Client: How does an antibody grip a helical surface where leucines and alanines lie among lysines and acidic side chains? My target is a DUF5082 domain-containing protein from Lacticaseibacillus.

The target sequence: MSDDAAKAARRQSLRGRISDYGDQMTSLQSKIARLKEAETKLQAAKTELTTHQSTLRSISGLVNNGQWRGKRQTEFSKDMDQMTSQLKSDQEKIDNNLDLVRAKINSLSSDVSQMSSSISGLRAELASI

The starting antibody Fv: VH: QVQLQQSRAELARPGASVKMSCKASGYTFTSYDMQWVKQRPGQALEWIGYINPDDGETKNNQKFKDKATLTADKSSSTAYMQLSSLTSDDSAVYYCARDGYGFDYWGQGTTLTVSS VL: DIVLTQSPAILSVTPGDSVSLSCRASQSIYFLLHWYQQRSHESPRLLITYADLLESGIPSRFSGNGSGTDFTLNINSVETEDFGMYFCQQALSRPFTFGGGTKLEIK

Structure prediction before any mutation:
Amino acid sequence: MSDDAAKAARRQSLRGRISDYGDQMTSLQSKIARLKEAETKLQAAKTELTTHQSTLRSISGLVNNGQWRGKRQTEFSKDMDQMTSQLKSDQEKIDNNLDLVRAKINSLSSDVSQMSSSISGLRAELASI
Amino acid sequence: QVQLQQSRAELARPGASVKMSCKASGYTFTSYDMQWVKQRPGQALEWIGYINPDDGETKNNQKFKDKATLTADKSSSTAYMQLSSLTSDDSAVYYCARDGYGFDYWGQGTTLTVSS
Amino acid sequence: DIVLTQSPAILSVTPGDSVSLSCRASQSIYFLLHWYQQRSHESPRLLITYADLLESGIPSRFSGNGSGTDFTLNINSVETEDFGMYFCQQALSRPFTFGGGTKLEIK
Repeated sequence: MSDDAAKAARRQSLRGRISDYGDQMTSLQSKIARLKEAETKLQAAKTELTTHQSTLRSISGLVNNGQWRGKRQTEFSKDMDQMTSQLKSDQEKIDNNLDLVRAKINSLSSDVSQMSSSISGLRAELASI
Repeated sequence: QVQLQQSRAELARPGASVKMSCKASGYTFTSYDMQWVKQRPGQALEWIGYINPDDGETKNNQKFKDKATLTADKSSSTAYMQLSSLTSDDSAVYYCARDGYGFDYWGQGTTLTVSS
Repeated sequence: DIVLTQSPAILSVTPGDSVSLSCRASQSIYFLLHWYQQRSHESPRLLITYADLLESGIPSRFSGNGSGTDFTLNINSVETEDFGMYFCQQALSRPFTFGGGTKLEIK
């Protein structure tokens, strides 16, 4: 087997590996972009929930300082407690989704960086032969 | 290319157990939860549960709590689901799916037929 | 559990028609809804995530919109390959739940 034939086979192998990493990186980058859009939407939902909680707190203050007494005030306070509990539950669900999406973005971004480094190494090896 | 290759169709008797597999390739197996989904003939998808292949954590839909047991083997990049105490209601196609926040890749499905 | 109700159950159209498929949640799921297509004898295919984010490789004739409890999948100019089942899925909280599906069929 000639030395030139061995070098040609090695170069073709290196080019194939570079192409495979490139394809994987493109796929991951597309997924990261979609996850970043989801992160923006989740952050907006979190901000909206914080606003709703502030509004609910203000309404509760008006009723507690207000002129209503007796059974109607008690029933309204129970309804407000249920709404507050539901908003807190929703905030926890949104926070969990946001944390997971952020963690996945970070993990995939790290994978892309590693693939970029691998490509650079393979290109340097290809150039040396 | 991401691929999820599921095990072959199963035929079982009532009361038996079956264990089906989902072999992952083309991505880092431990980086994504594996979801399991049931589909009875003709219609709706039902979420069974998931496994985190990195630490083995699972959570099942309460409907399947005593029915389905989810496991994973990191070394073979394979997720497993065991269904126990089979009844005719368990006759369905079962899918594994990778969770990329959306179930972005699905296996081809394993058909289970439970008949007496 | 969060119930997703899809309508109509069956939608009969000719290729070239534009259609809208509805998914309604029993409580607000914000925008945490995904859409899937399932052609006859195939596995489900993810089309749209988070109500309106088109997945890579999905034709641009597909789009989604909605938030809260009411969501829509739009298909502009239906092609023959689009016939099949369409499912929505909520991703707000476990247990994840799916709608009953809409069958898109040729008229």

Consultant: It has to cover the nonpolar patches without stranding the charges beside them. Every structure and binding effect here is computed, and none is measured in a laboratory. H: and L: mark the antibody's heavy and light chains, each numbered sequentially, and unprefixed residues are the target's. Each trial is compared with the incumbent, the best design so far.

Client: What does H:G100E+L:L53K do, in CDR-H3 and CDR-L2?

Consultant: Predicted affinity falls sharply. The glycine's backbone hydrogen-bonds to K31, and the leucine rests against E37 and A38. The new charges look complementary, but the variant has no reliable pose, and neither replacement can be blamed alone.

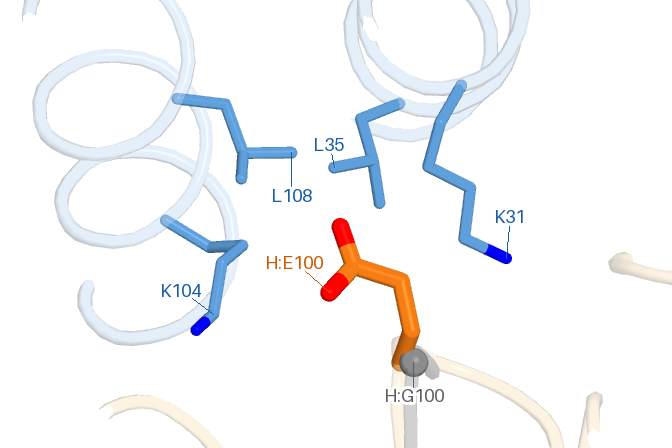
H:G100E overlaid on the incumbent's pose near K31, L35, K104 and L108, with the old side chain gray, the new one orange and target residues blue. Throughout, dashed lines are the polar contacts of just the one model drawn; a bond that most other predictions lack is treated as absent in the text.

Client: And H:F103Y, in CDR-H3?

Consultant: It is predicted to bind more weakly. Neither ring touches the target consistently, but L:L92 loses its backbone hydrogen bond to N97. The added hydroxyl may disturb packing within the antibody.

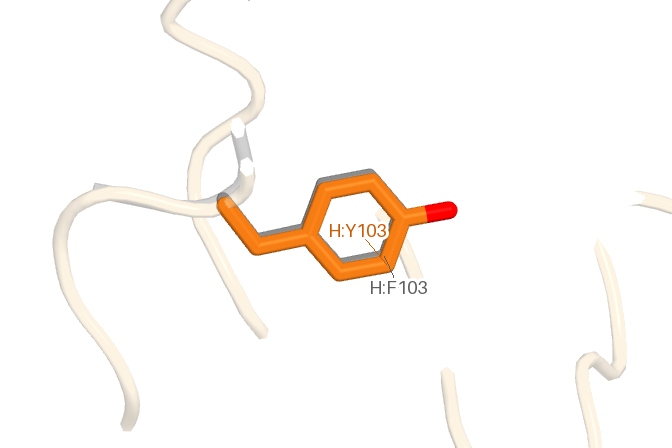
H:F103Y, with no target residue near enough to draw.

Client: What about L:D52W, in CDR-L2?

Consultant: Expect a much weaker binder. The aspartate forms a salt bridge with K41, which a bulky, neutral indole cannot reproduce. That is a plausible cause, though the variant's placement is uncertain.

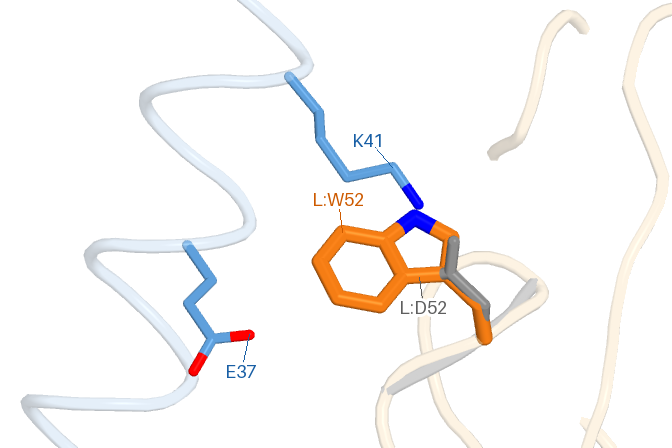
L:D52W overlaid on the incumbent's pose beside E37 and K41.

Client: And H:D104S, at the end of CDR-H3?

Consultant: Predicted affinity drops steeply, and no dependable pose emerges. The aspartate pairs with K31. Serine is shorter and uncharged, which suggests this lysine needs an acidic partner.

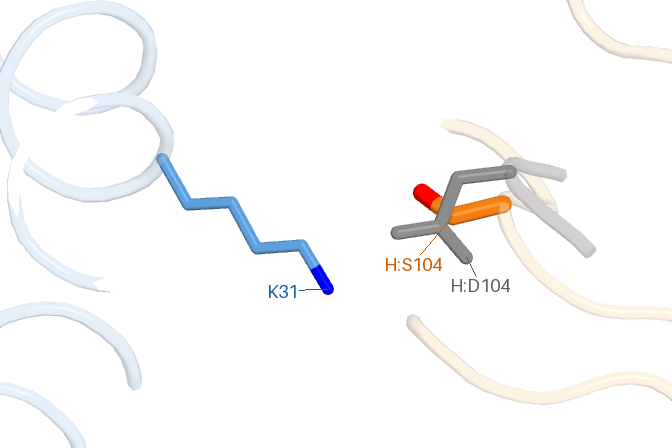
H:D104S near K31.

Client: How does H:Y101F+L:Y50R fare?

Consultant: It is predicted to bind far more weakly. H:Y101 lies against L35, L100 and K104, while L:Y50 covers A38 and has a backbone hydrogen bond with K41. Arginine may be unwelcome near that lysine, but the pose is unresolved and the two effects cannot be separated.

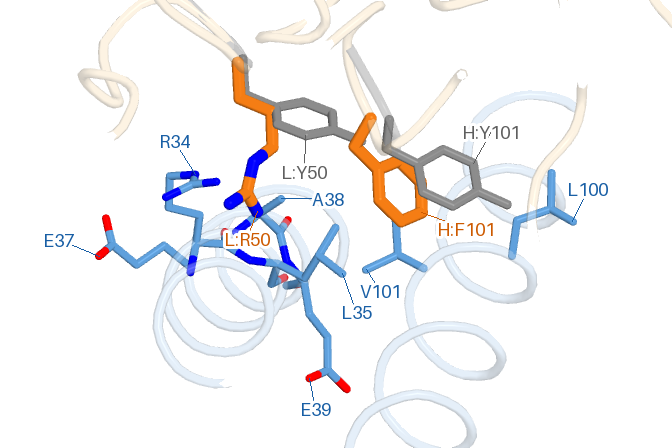
H:Y101F+L:Y50R overlaid on the incumbent's pose, with nearby residues including R34, L35, A38 and L100.

Client: What happens with L:I29V, in CDR-L1?

Consultant: Predicted affinity rises, and this becomes the incumbent. Neither residue holds a contact with the target, so removing one methyl group presumably acts by resettling the loops. H:Y101 gains V101, and L:Y50 trades its hydrogen bond for packing against K41 and L42. Meanwhile L:F31 leaves L42, and L:E55 loses its salt bridge with K31.

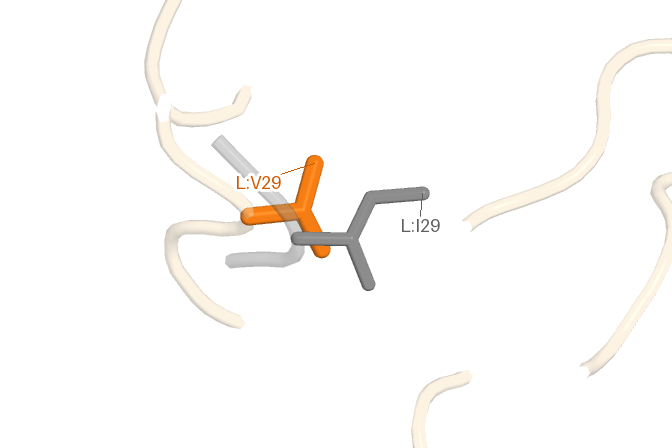
L:I29V, with no target residue within drawing range.

Client: And H:Y101M, in CDR-H3?

Consultant: The design is expected to be a much weaker binder. Methionine keeps L35 and V101 but gives up L100 and K104. Its flexible, unbranched chain may seat poorly on this nonpolar patch.

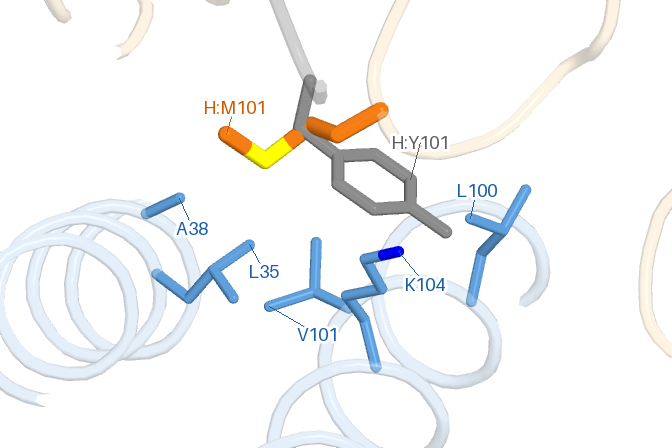
H:Y101M among L35, A38, L100, V101 and K104.

Client: What does H:G100E do alone?

Consultant: It is predicted to bind more weakly. The glycine's backbone bond to K31 gives way to packing and a salt bridge with the same lysine. However, H:D104 loses its own bridge to K31, and H:S31 its backbone bond to K104. The glutamate seems to displace a partner instead of adding one.

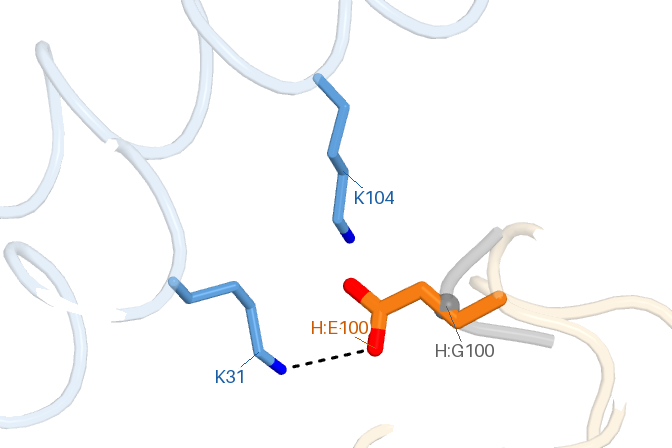
H:G100E with K31 and K104.

Client: How about L:F31H, in CDR-L1?

Consultant: Predicted affinity falls a long way, with no trustworthy pose. Phenylalanine lies against K41, whose side chain is hydrocarbon up to its charged tip. A smaller, more polar ring probably suits that surface less well.

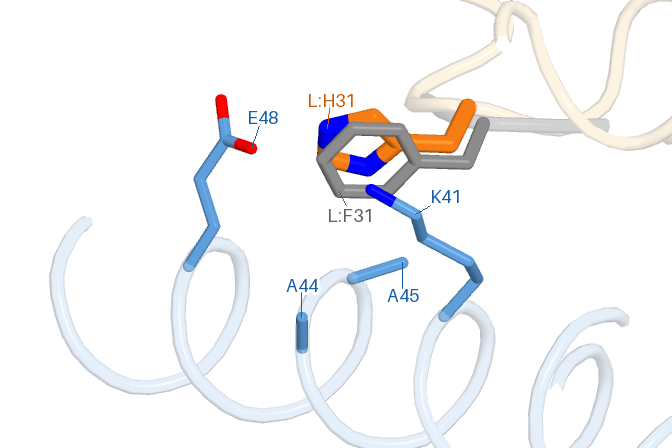
L:F31H near K41, A44, A45 and E48.

Client: And H:G100Y?

Consultant: This is expected to be a far weaker binder. Its placement is uncertain, so the fate of the backbone bond to K31 is unknown. Taken with the glutamate result, it suggests the loop needs glycine's small size or flexibility here.

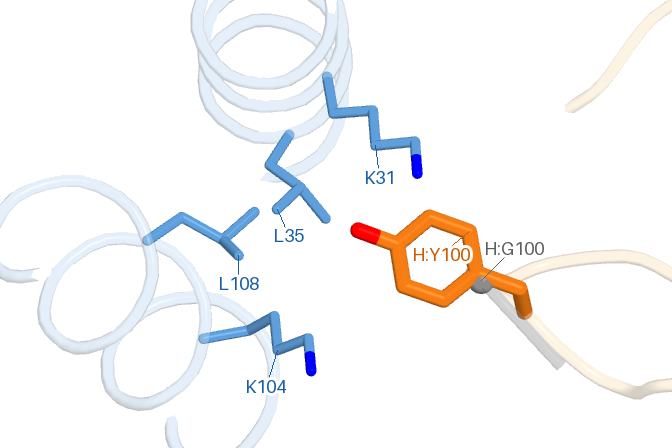
H:G100Y near K31, L35, K104 and L108.

Client: What about L:L53M?

Consultant: Predicted affinity is essentially unchanged, so the incumbent stays. Methionine keeps the backbone bond to R34 and the packing on E37 and A38, while exchanging contact with K41 for R34. Either nonpolar chain appears adequate on this charged rim.

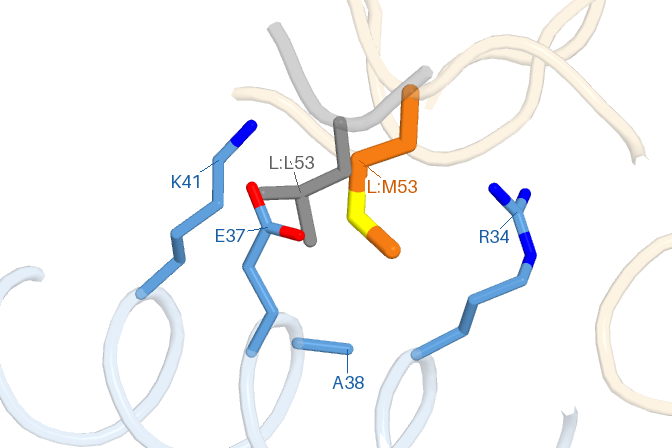
L:L53M beside R34, E37, A38 and K41.

Client: How does H:Y101L do?

Consultant: It is predicted to bind more tightly and becomes the incumbent. Leucine touches only A38, in place of tyrosine's L35, L100, V101 and K104, and two heavy-chain backbone bonds disappear. In CDR-H1, however, H:T28 and H:S31 reach D111, and H:Y32 meets L108. A compact, branched chain may let the heavy chain settle differently, though its own contacts do not explain why it outdoes methionine.

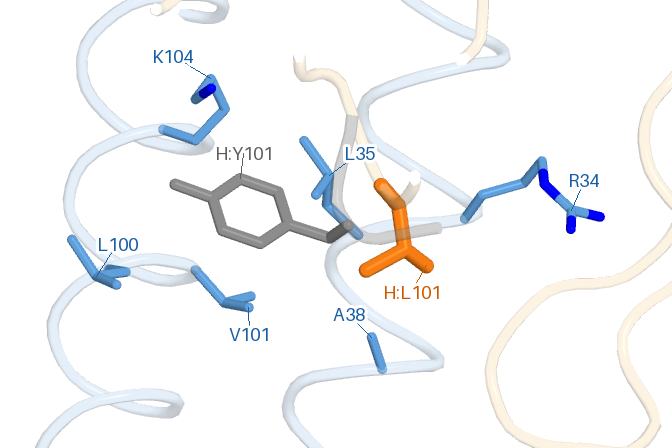
H:Y101L surrounded by R34, L35, A38, L100, V101 and K104.

Client: And L:F31L+L:L92F, in CDR-L1 and CDR-L3?

Consultant: Predicted affinity declines sharply. L:F31 now spans K41, L42 and A45, whereas leucine reaches only K41. L:F92 keeps K93 and adds D90, but loses the backbone bond to N97. The heavy chain's D111 contacts also go. Either replacement, or both, could be responsible.

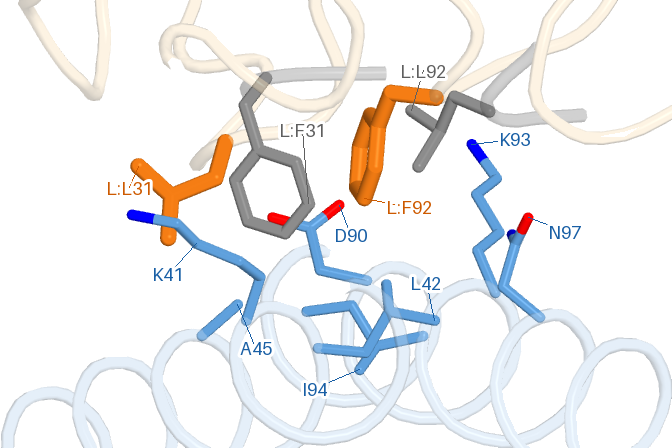
L:F31L+L:L92F with K41, L42, A45, D90, K93, I94 and N97.

Client: What does L:L54D do, in CDR-L2?

Consultant: The variant is predicted to bind much more weakly. Both residues hydrogen-bond to R34 through the backbone, and the aspartate gains no salt bridge. H:L101 shifts from A38 to V101, and L:L32 leaves L42. Perhaps the leucine supports the loop from within, a job ill suited to a charge.

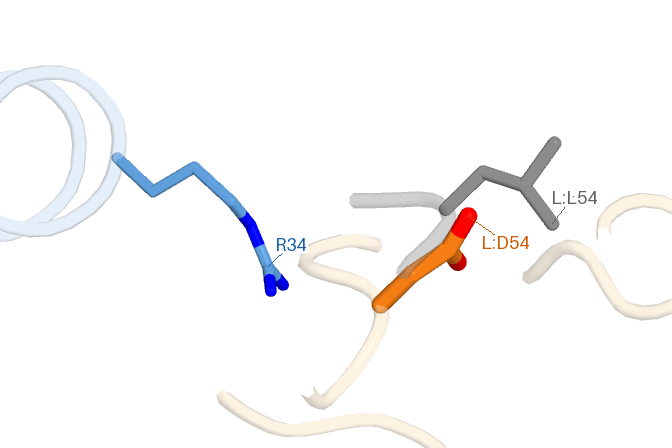
L:L54D beside R34.

Client: And H:G102Y+L:L53K?

Consultant: The pair is expected to make a stronger binder, and it becomes the incumbent. Tyrosine lies against K31, where glycine had no lasting contact. Lysine swaps leucine's packing on E37 and backbone bond to R34 for a salt bridge with E37, despite sitting near the positive K41. H:D99 gains bridges to K31 and K104, while the D111 contacts are lost. Better charge pairing may explain the gain, but neither replacement is tested alone.

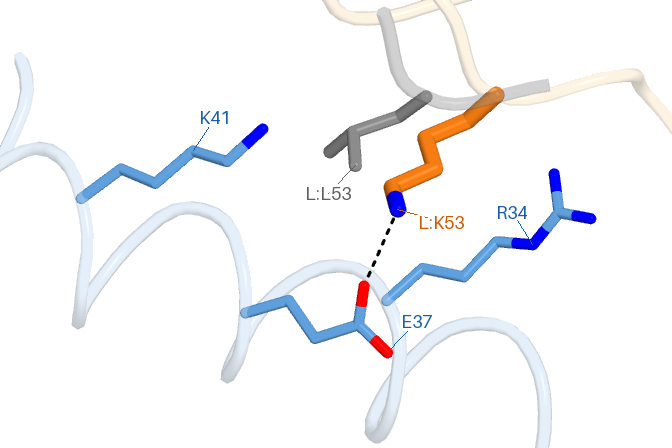
L:L53K with R34, E37 and K41.

Client: What about L:Y50I, in CDR-L2?

Consultant: Predicted affinity falls heavily, and the incumbent stays. Tyrosine covers A38, whose small side chain leaves room for a flat ring. Isoleucine may fill that space poorly, but there is no reliable pose to confirm it.

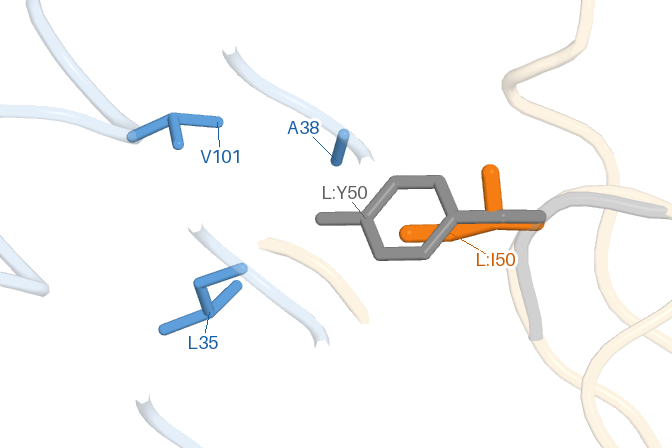
L:Y50I overlaid on the incumbent's pose near L35, A38 and V101.

Client: Which design comes out best?

Consultant: The one carrying H:Y101L+H:G102Y+L:I29V+L:L53K. It is predicted to bind far more tightly than the start, and its interface is modelled with confidence.

Its sequence: VH: QVQLQQSRAELARPGASVKMSCKASGYTFTSYDMQWVKQRPGQALEWIGYINPDDGETKNNQKFKDKATLTADKSSSTAYMQLSSLTSDDSAVYYCARDGLYFDYWGQGTTLTVSS VL: DIVLTQSPAILSVTPGDSVSLSCRASQSVYFLLHWYQQRSHESPRLLITYADKLESGIPSRFSGNGSGTDFTLNINSVETEDFGMYFCQQALSRPFTFGGGTKLEIK

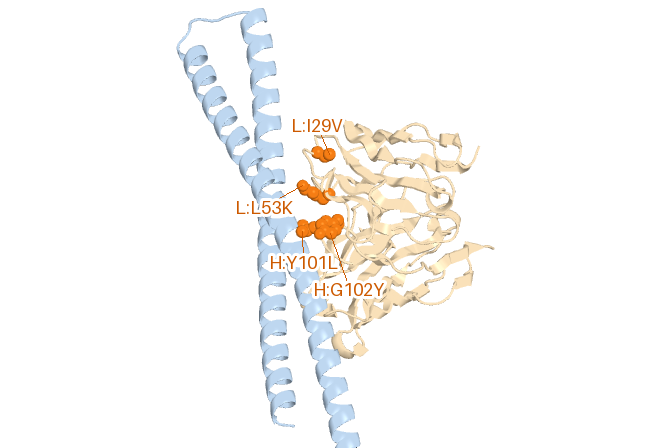
The whole final complex, with the target pale blue, the antibody pale orange and side chains that differ from the start as orange spheres.

Client: So what does this target want from a binder?

Consultant: The predictions favor nonpolar cover with well-placed charges around it. In the final model, the branched H:L101 sits against L35, L100, V101 and K104. Aromatic rings at L:F31 and L:Y50 cover the stretch from A38 to L42, while L:Y30 meets A45, D90 and I94, and L:L92 meets K93 and N97. Acids answer the basic residues: H:D104 pairs with K31, H:D99 with K31 and K104, and L:E55 with R34. H:Y102 against K31 and L:K53 beside E37 are favored as a pair.

Positions with little or no side-chain contact matter too, and the predictions prefer H:G100, H:F103, L:V29 and L:L54. They disfavor removing the acid at H:104, putting tryptophan in place of L:D52, and using methionine at H:101, histidine at L:31 or isoleucine at L:50. They also argue against adding an acid merely because a lysine or arginine is nearby.